The target is a nitroreductase family deazaflavin-dependent oxidoreductase from Actinomycetota.

Here is its sequence: MSMPDGMLRTMGKLNVPVYRLTRGRVMGKVGHAPVLLLTSIGRRSGQPRTAPVVFLADGANVIVIGSNAGNVREPAWSHNLKANVDAEVEIGSDRRLVSARVADGEERAELWRKMNAQYAGFDDYDERTSRDIAVFVLEPR

And here is the minibinder we start from: ESKEAKKLNKYFAKDGKKLVKEIEKEKGKAGSSEKKEAKVDKKIDKLDKLFEKVAKKLAKIKAKKSKNKRQGKADYLFFALMLLNAPDIKAFQ

Here is the predicted structure of the unmutated complex.
């Protein structure tokens, strides 16, 4: 299952500018799930890369899941965060420096459950596939 | 890629780009901030409705290929996430 190639190109050119121009009023949520802009450091290029990502606020932490909407491939930012934990999040117009860590064990299970409560689309993943998806805790730095 | 999807993408790219430029132009104008904010807000609302309309139409196109109505709804949610996580060629470097 895939989105048309032309639409992917169009969205890739519009998504970040639209979010920033509107301070998150457009593309600021999917259903009930809020969206941030995540800037990670490109694993190969060393250059900043920005993408919109669904998130869960968890106290001072921001939770993101390395799912690419059911795509087989892990998103580029997930690979980037694993290679370099330094990142920046923009929530609306609020920018924060963060450090990424991967949740495991009971913490991961709890955060996965909380994210599913906010955005039910994750319920469509089979259980084996969902266990392989990284759950990142983005801590203030 | 279907003829319907190509038409929708052309519409989205054209109108999306136009609205972005209009919002940028309005934000850049000198003048009353209250009046300027109201015009900007109206154009932002139009842009939001464009994104929603495109997402719904793409979900409908995908649902026509599915025999299961529940699968069609799941595809719409996947499409909405794909719009948020659409790849940028430069972002994969």
């Amino acid at each position: 299952m895939s989105m048309p190639d032309g639409m992917l190109r169009t969205m890739g050119k519009l998504n970040v500018p639209v979010y920033r121009l509107t301070r998150g009023r457009v593309m600021g949520k999917v259903g009930h799930a809020p969206v941030l802009l995540l800037t990670s450091i490109g694993r190969r290029s060393g250059q900043p890369r920005t993408a919109p990502v669904v998130f869960l606020a968890d106290g001072a932490n921001v939770i993101v899941i390395g799912s690419n909407a059911g795509n087989v491939r892990e998103p580029a930012w997930s690979h980037n965060l694993k290679a370099n934990v330094d990142a920046e999040v923009e929530i609306g117009s609020d920018r924060r420096l963060v450090s990424a860590r991967v949740a495991d064990g009971e913490e991961r299970a709890e955060l996965w459950r909380k994210m599913n409560a906010q955005y039910a689309g994750f319920d469509d993943y089979d259980e084996r596939t969902s266990r392989d998806i990284a759950v990142f805790v983005l801590e203030p730095r | 890629e279907s003829k319907e999807a190509k038409k929708l993408n052309k519409y989205f790219a054209k109108d999306g780009k136009k609205l972005v430029k209009e919002i940028e132009k309005e934000k850049g104008k000198a003048g009353s901030s209250e009046k300027k904010e109201a015009k900007v807000d109206k154009k932002i609302d139009k842009l939001d409705k464009l994104f929603e309309k495109v997402a719904k139409k793409l979900a409908k196109i995908k649902a026509k290929k599915s025999k299961n109505k529940r699968q069609g709804k799941a595809d719409y949610l996947f499409f909405a996430l794909m719009l948020l996580n659409a790849p940028d060629i430069k972002a994969f470097q």

Every structure and outcome that follows is computed rather than measured, with effects on binding read from models of the complex.

Our first candidate makes three swaps in the binder's third helix, Asp75Asn, Phe78Leu and Leu84Ser, and predicted affinity is about unchanged. Position 75 has no stable partner either way. Leu78 keeps the target's Ala69 but gives up Met1 and Tyr125, while Ser84 trades the target's Met27, Val30, Val35 and Pro52 for Val53. The contacts don't explain why losing this packing costs so little. The starting design remains the current lead.

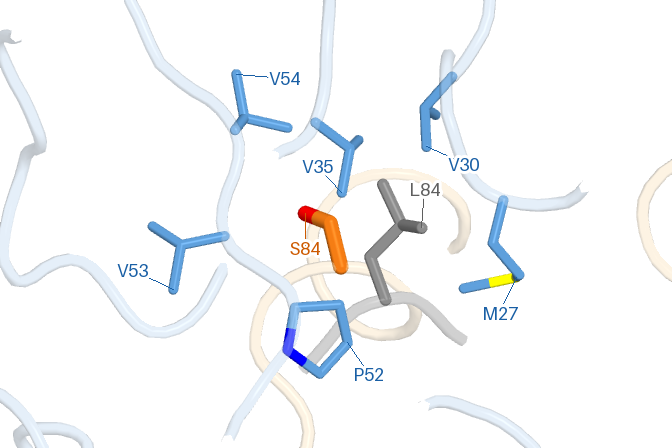
Leu84Ser is shown near target Met27, Val30, Val35, Pro52 and Val53, with the old side chain gray, the new one orange and target residues blue. Dashes in these pictures mark polar contacts in a single prediction; only those that persist from model to model count as bonds in the text.

Next comes Glu1His, at the binder's N-terminus, and predicted affinity is lower. Both residues rest against the target's Pro4, but only the glutamate hydrogen-bonds to the backbone of Asp5 and Gly6. Those residues begin a target helix, where exposed amide groups tend to welcome a negative charge, which may explain the drop.

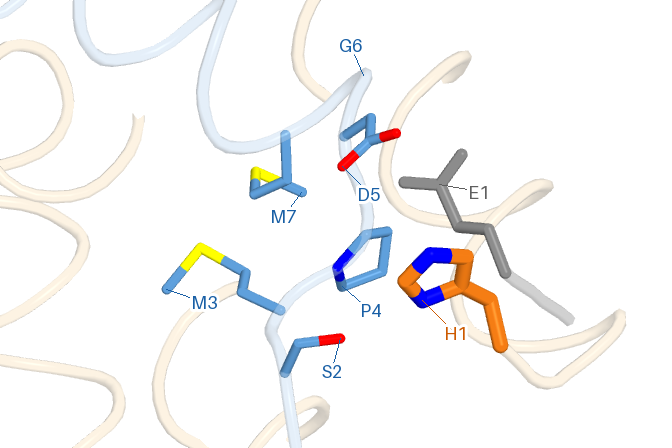
Glu1His is shown beside target Pro4, Asp5 and Gly6.

Pairing Glu1Arg with Leu77Met, in the third helix, also lowers predicted affinity. Arginine loses the same backbone bonds that histidine did. Methionine leaves the target's Tyr119, where leucine packed, and only grazes Val30. Either swap could be responsible, and we keep neither.

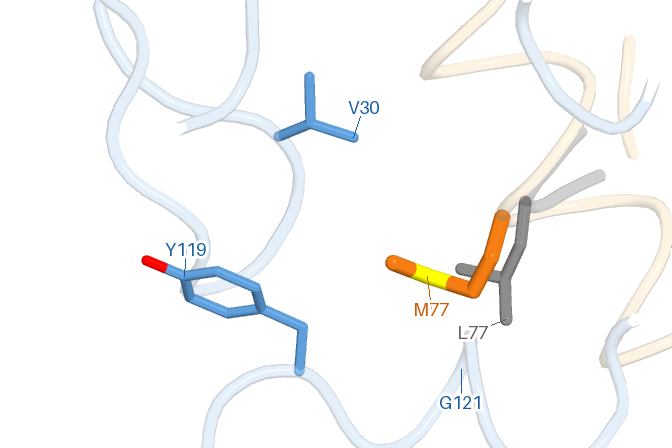
Leu77Met is shown with target Val30, Tyr119 and Gly121.

With Asn9Asp in the first helix and Lys90Leu in the third, predicted affinity is again lower. Asn9 hydrogen-bonds to the target's Thr10 and Gly6 backbone, whereas aspartate bonds to the Met7 backbone. Leu90 settles against target Leu8 and Arg9, where the lysine only brushed Arg49. Placing a charge against a largely nonpolar surface may outweigh that new packing, but the effects aren't separated here.

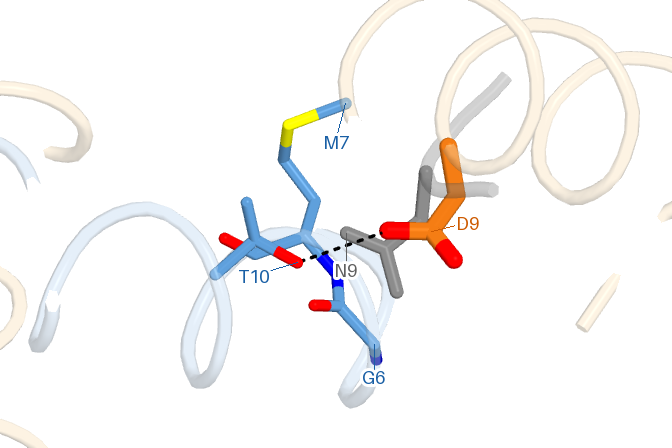
Asn9Asp is shown against target Gly6, Met7 and Thr10.

Now take Phe12Ser, in the first helix, with Ala74Leu, in the third. Predicted affinity falls. The phenylalanine ring lies across the target's Met7, Thr10, Met11 and Leu14, while serine scarcely reaches Met11. Leu74 finds target Tyr125 where alanine had no lasting contact, and the binder shifts position. Losing the ring seems the likelier cause, though two things have changed.

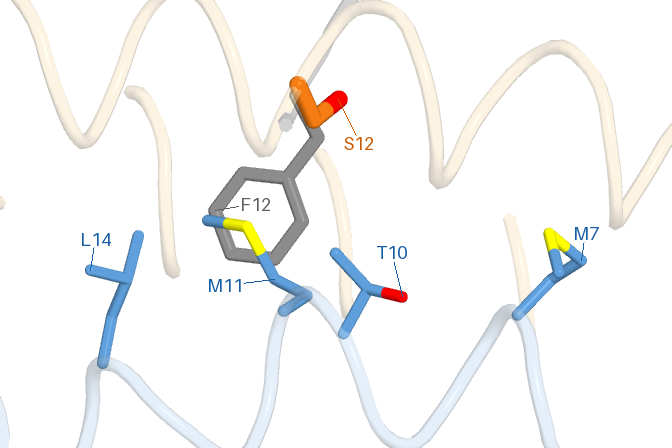
Phe12Ser is shown with target Met7, Thr10, Met11 and Leu14.

Combining Glu24Trp in the first helix with Ile44Gln in the second gives far lower predicted affinity. In the current lead, Glu24 leans on the target's Leu21, and Ile44 on Thr22 and Arg25. The candidate can't be placed reliably on the target, so we have no new contacts to read. A bulky ring or the loss of a nonpolar side chain could each be to blame.

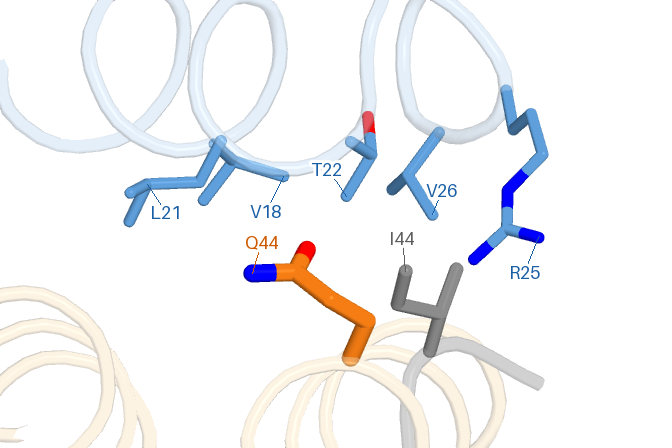
Ile44Gln is shown among target Val18, Leu21, Thr22, Arg25 and Val26.

Asp75Trp, on its own, lowers predicted affinity. The aspartate has no regular partner, the tryptophan reaches the target's Met1, and the binder's Ala80 gains packing on target Val30. These contacts don't account for the decline, although a chain terminus is often mobile and may offer a large ring little support.

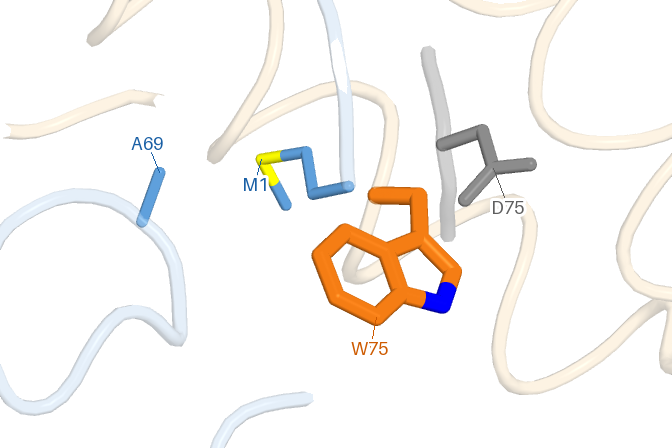
Asp75Trp is shown near target Met1 and Ala69.

The next candidate carries Asp41Ala and Ile44Val in the second helix, plus Ala91Ile in the third, and its predicted affinity is lower. Valine retains the contacts with target Thr22 and Arg25, and Ile91 sits more fully against target Ala76 than alanine did. Ala41, however, cannot make aspartate's salt bridge to the target's Arg25. That is the most visible loss and a plausible cause. We still hold the starting design.

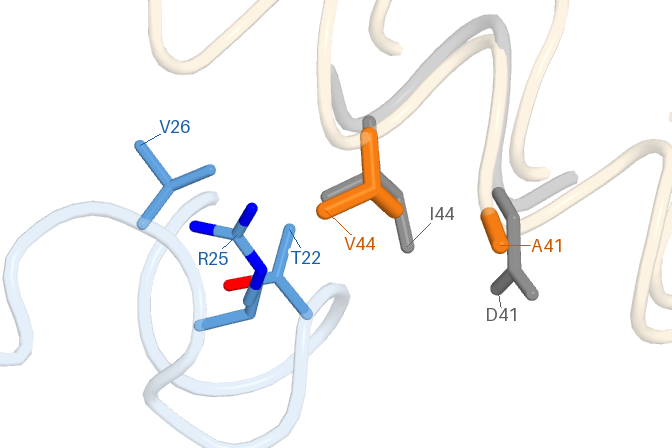
Ile44Val and Asp41Ala are shown with target Thr22, Arg25 and Val26.

Ala80Gln, a single swap in the third helix, gives higher predicted affinity. Both alanine and glutamine only skim the target's Val30, so the contacts at this stage offer no explanation. Still, nothing else was changed, so the credit belongs to Gln80, and this candidate becomes the current lead.

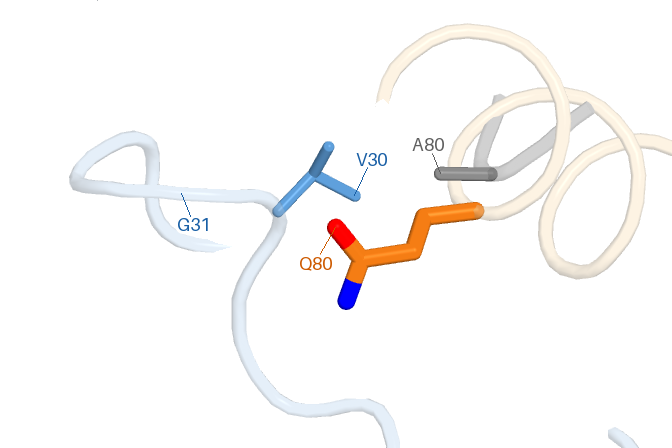
Ala80Gln is shown beside target Val30 and Gly31.

On that background we add Leu81Phe and Leu83Phe, and predicted affinity rises. Position 81 keeps the target's Ala69 and exchanges Tyr119 for Asn68. At 83, leucine reached only target Met11, while phenylalanine spreads over Met11, Leu14, Asn15, Val18 and Met27, and its backbone hydrogen-bonds to Asn15. A broad ring suits a hollow lined with pliable methionines, so Phe83 is the likelier contributor, though it isn't tested alone. Both swaps join the current lead.

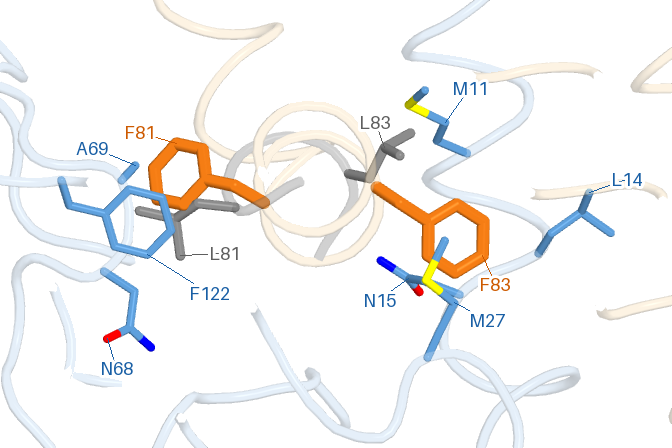
Leu83Phe and Leu81Phe are shown with target Met11, Leu14, Asn15, Met27, Asn68 and Ala69.

Back in the first helix, Glu24Arg leaves predicted affinity essentially where it was. Arginine lies against the target's Leu21 just as glutamate does. The contact probably uses the hydrocarbon stem of either side chain, making the sign of the charge unimportant. Glu24 stays.

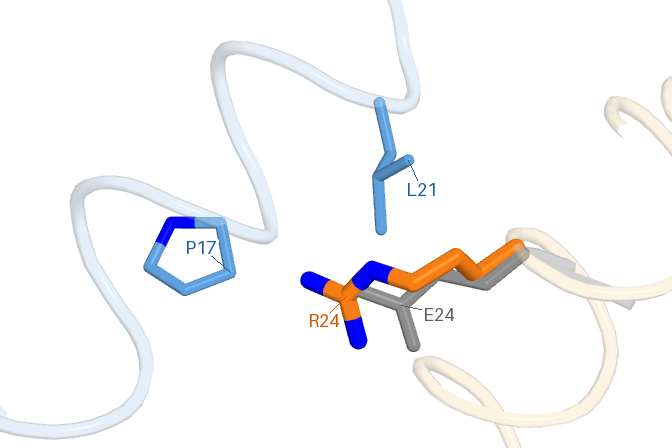
Glu24Arg is shown near target Pro17 and Leu21.

With Phe51Tyr in the second helix and Phe79Arg in the third, predicted affinity drops sharply. Tyr51 preserves the ring's contacts with target Val18, Val26 and Met27 and adds a hydrogen bond to Asn15. Arg79 abandons the target's Met11 and Met27 for Val30, and the binder moves. Both swaps bring polar groups into an oily region, and stripping water from them may cost more than the new bond returns.

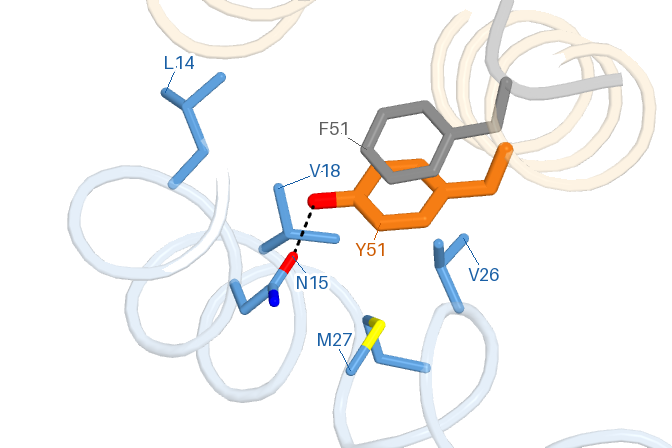
Phe51Tyr is shown among target Asn15, Val18, Val26 and Met27.

Now we change Gln80Phe, Phe81Leu and Phe83Lys together, and predicted affinity is lower. In the current lead, Gln80 has by now settled against target Met27 and Val30, with hydrogen bonds to the backbone of Lys29 and Gly31. In the candidate the binder sits differently: Phe80 faces target Met3, Met7, Leu8 and Met11, and position 81 moves from Asn68 and Ala69 to Val30 and Pro52. Lys83 is out of the hollow the ring filled and just grazes target Leu8. A charge probably fits that hollow poorly, and phenylalanine can't replace glutamine's bonds. The current lead stands.

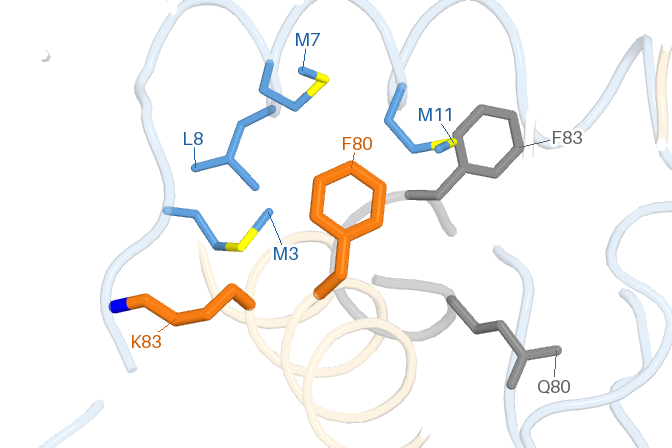
Phe83Lys and Gln80Phe are shown with target Met3, Met7, Leu8 and Met11, with the old binder laid onto the new pose.

Phe12Ser returns, this time alone, and predicted affinity is far lower. The ring's packing against target Met7, Thr10 and Leu14 gives way to a glancing touch on Met11. The binder shifts, and its Leu8 and Leu58 lose the target's Met7 and Met3, respectively. Here we can assign the loss to one swap, and infer that Phe12 helps hold the binder in register.

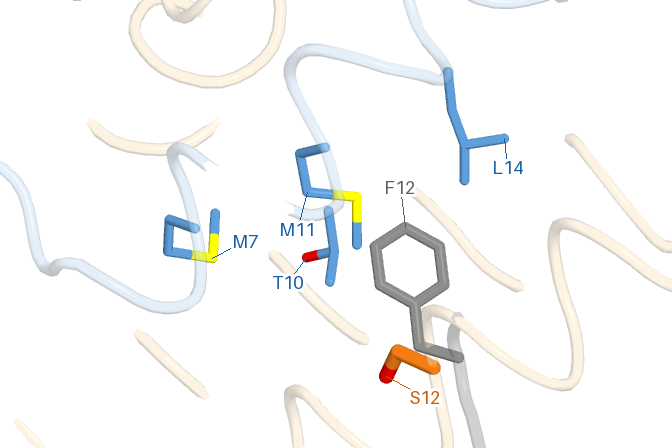
Phe12Ser is shown against target Met7, Thr10, Met11 and Leu14.

Lys27Glu, late in the first helix, makes little difference to predicted affinity. The lysine hydrogen-bonds to the backbone of target Leu21 but sits near the similarly charged Arg23. Glutamate removes that repulsion, yet loses the bond and hardly reaches Leu21. The binder's Gln80 also loses its bond to target Gly31. The effects may cancel, and we retain Lys27.

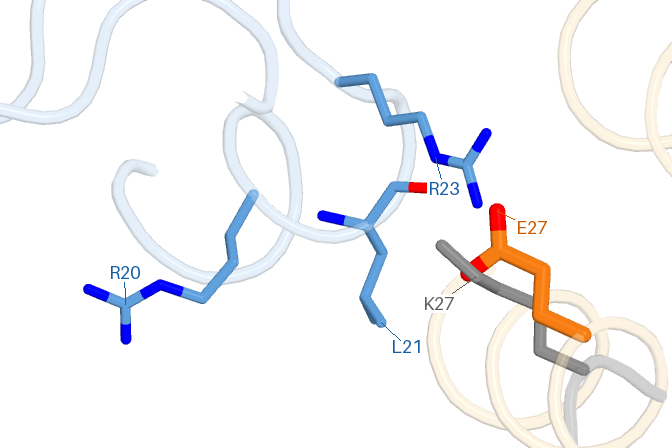
Lys27Glu is shown beside target Arg20, Leu21 and Arg23.

A candidate with Glu24Leu, Ile89Val and Gln93Glu has much lower predicted affinity. Leu24 maintains the contact with target Leu21. In the third helix, the shorter Val89 no longer reaches target Leu8, and at the C-terminus, Glu93 loses glutamine's hydrogen bond to the target's Met3 backbone and merely brushes Arg44. The binder's Phe83 also loses target Val18. This points toward the two C-terminal swaps, without isolating either, and none of the three is kept.

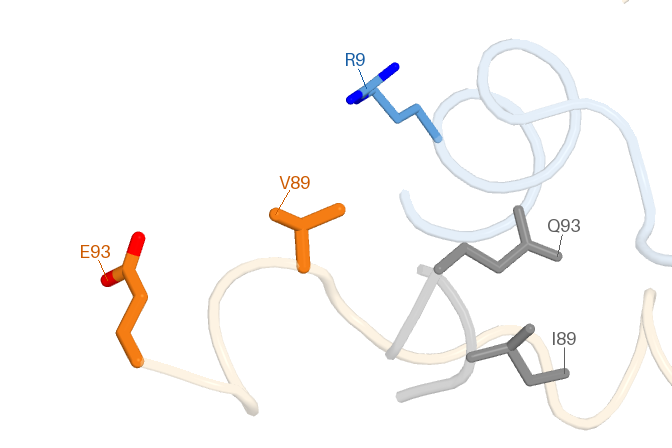
Gln93Glu and Ile89Val are shown near target Arg9, with the old binder laid onto the new pose.

Putting Asn9Ser in the first helix with Asp88Glu and Lys90Leu in the third makes predicted affinity higher. Ser9 gives up asparagine's hydrogen bonds but still touches target Met7. Glu88 keeps aspartate's contact with target Pro75 and, being longer, also reaches Asn68 and bonds to the Ala76 backbone. Leu90 lies against target Leu8 and Arg9, as the lysine now does, but puts no positive charge beside the arginine. Added reach and relieved repulsion are both plausible causes. Recall, though, that Lys90Leu was part of a losing pair with Asn9Asp, so it guarantees nothing. All three swaps enter the current lead.

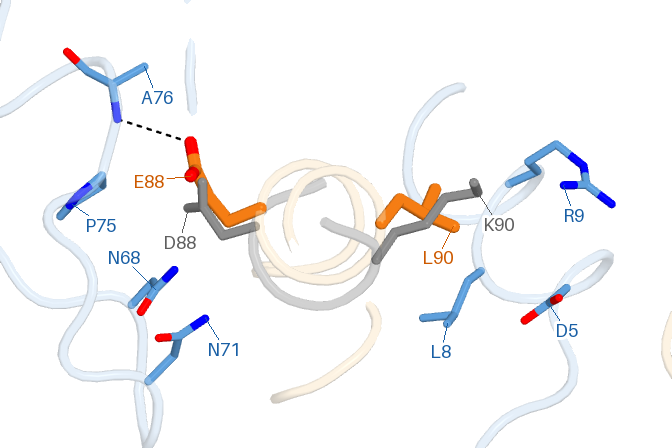
Asp88Glu and Lys90Leu are shown with target Leu8, Arg9, Asn68, Pro75 and Ala76.

With Phe81Val, predicted affinity holds roughly steady. The ring at this point rests only on the target's Ala69, and valine does the same, while the binder's Asp45 regains a salt bridge to target Arg25. A large side chain appears unnecessary at 81, but the swap brings no gain, so Phe81 stays.

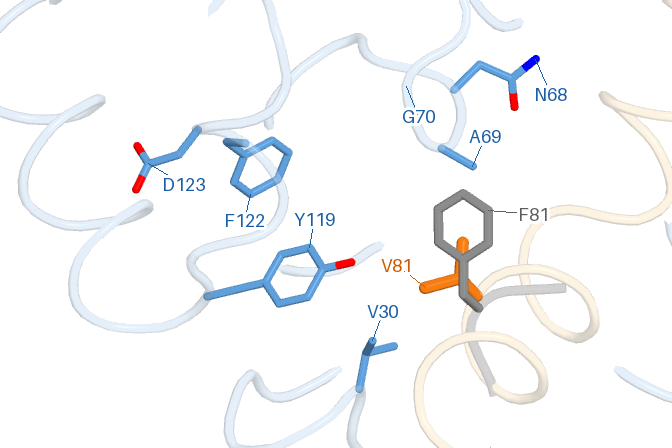
Phe81Val is shown among target Val30, Asn68, Ala69 and Tyr119.

The best design overall therefore carries Asn9Ser, Ala80Gln, Leu81Phe, Leu83Phe, Asp88Glu and Lys90Leu. Its predicted affinity is far higher than that of the starting design, and its interface is modelled with confidence.

Here is its sequence: ESKEAKKLSKYFAKDGKKLVKEIEKEKGKAGSSEKKEAKVDKKIDKLDKLFEKVAKKLAKIKAKKSKNKRQGKADYLFFQFMFLNAPEILAFQ

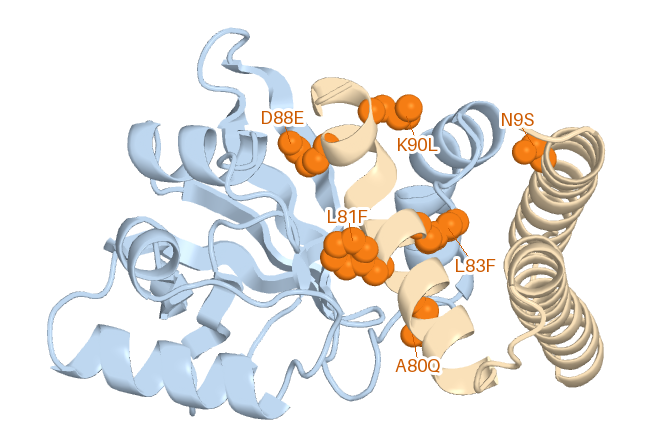
The whole final complex is shown with the target pale blue, the binder pale orange and the side chains that differ from the start as orange spheres.

So what does this target want from a binder? The predictions favor aromatic rings against the methionine-rich surface formed by its Met7, Met11, Leu14, Val18, Val26 and Met27. The binder supplies them at positions 12, 51, 79 and 83. The evidence is cleanest for Phe12, since the others were only changed in company.

Around that core, the predictions favor polar side chains that can reach a partner: glutamine at 80 for the backbone of target Lys29 and Gly31 and, less certainly, glutamate at 88 for the Ala76 backbone and aspartate at 41 for Arg25. The best design also sets nonpolar Ile89 and Leu90 against the target's Leu8, and keeps glutamate at position 1, where histidine fares worse. There is some freedom elsewhere in the binder, with arginine tolerated at 24, glutamate at 27 and valine at 81.

What the predictions discourage is replacing Phe12 with a small polar residue, bringing charges into the aromatic core, and assuming that extra bulk at the edge, such as tryptophan at 75, will help simply because it touches the target.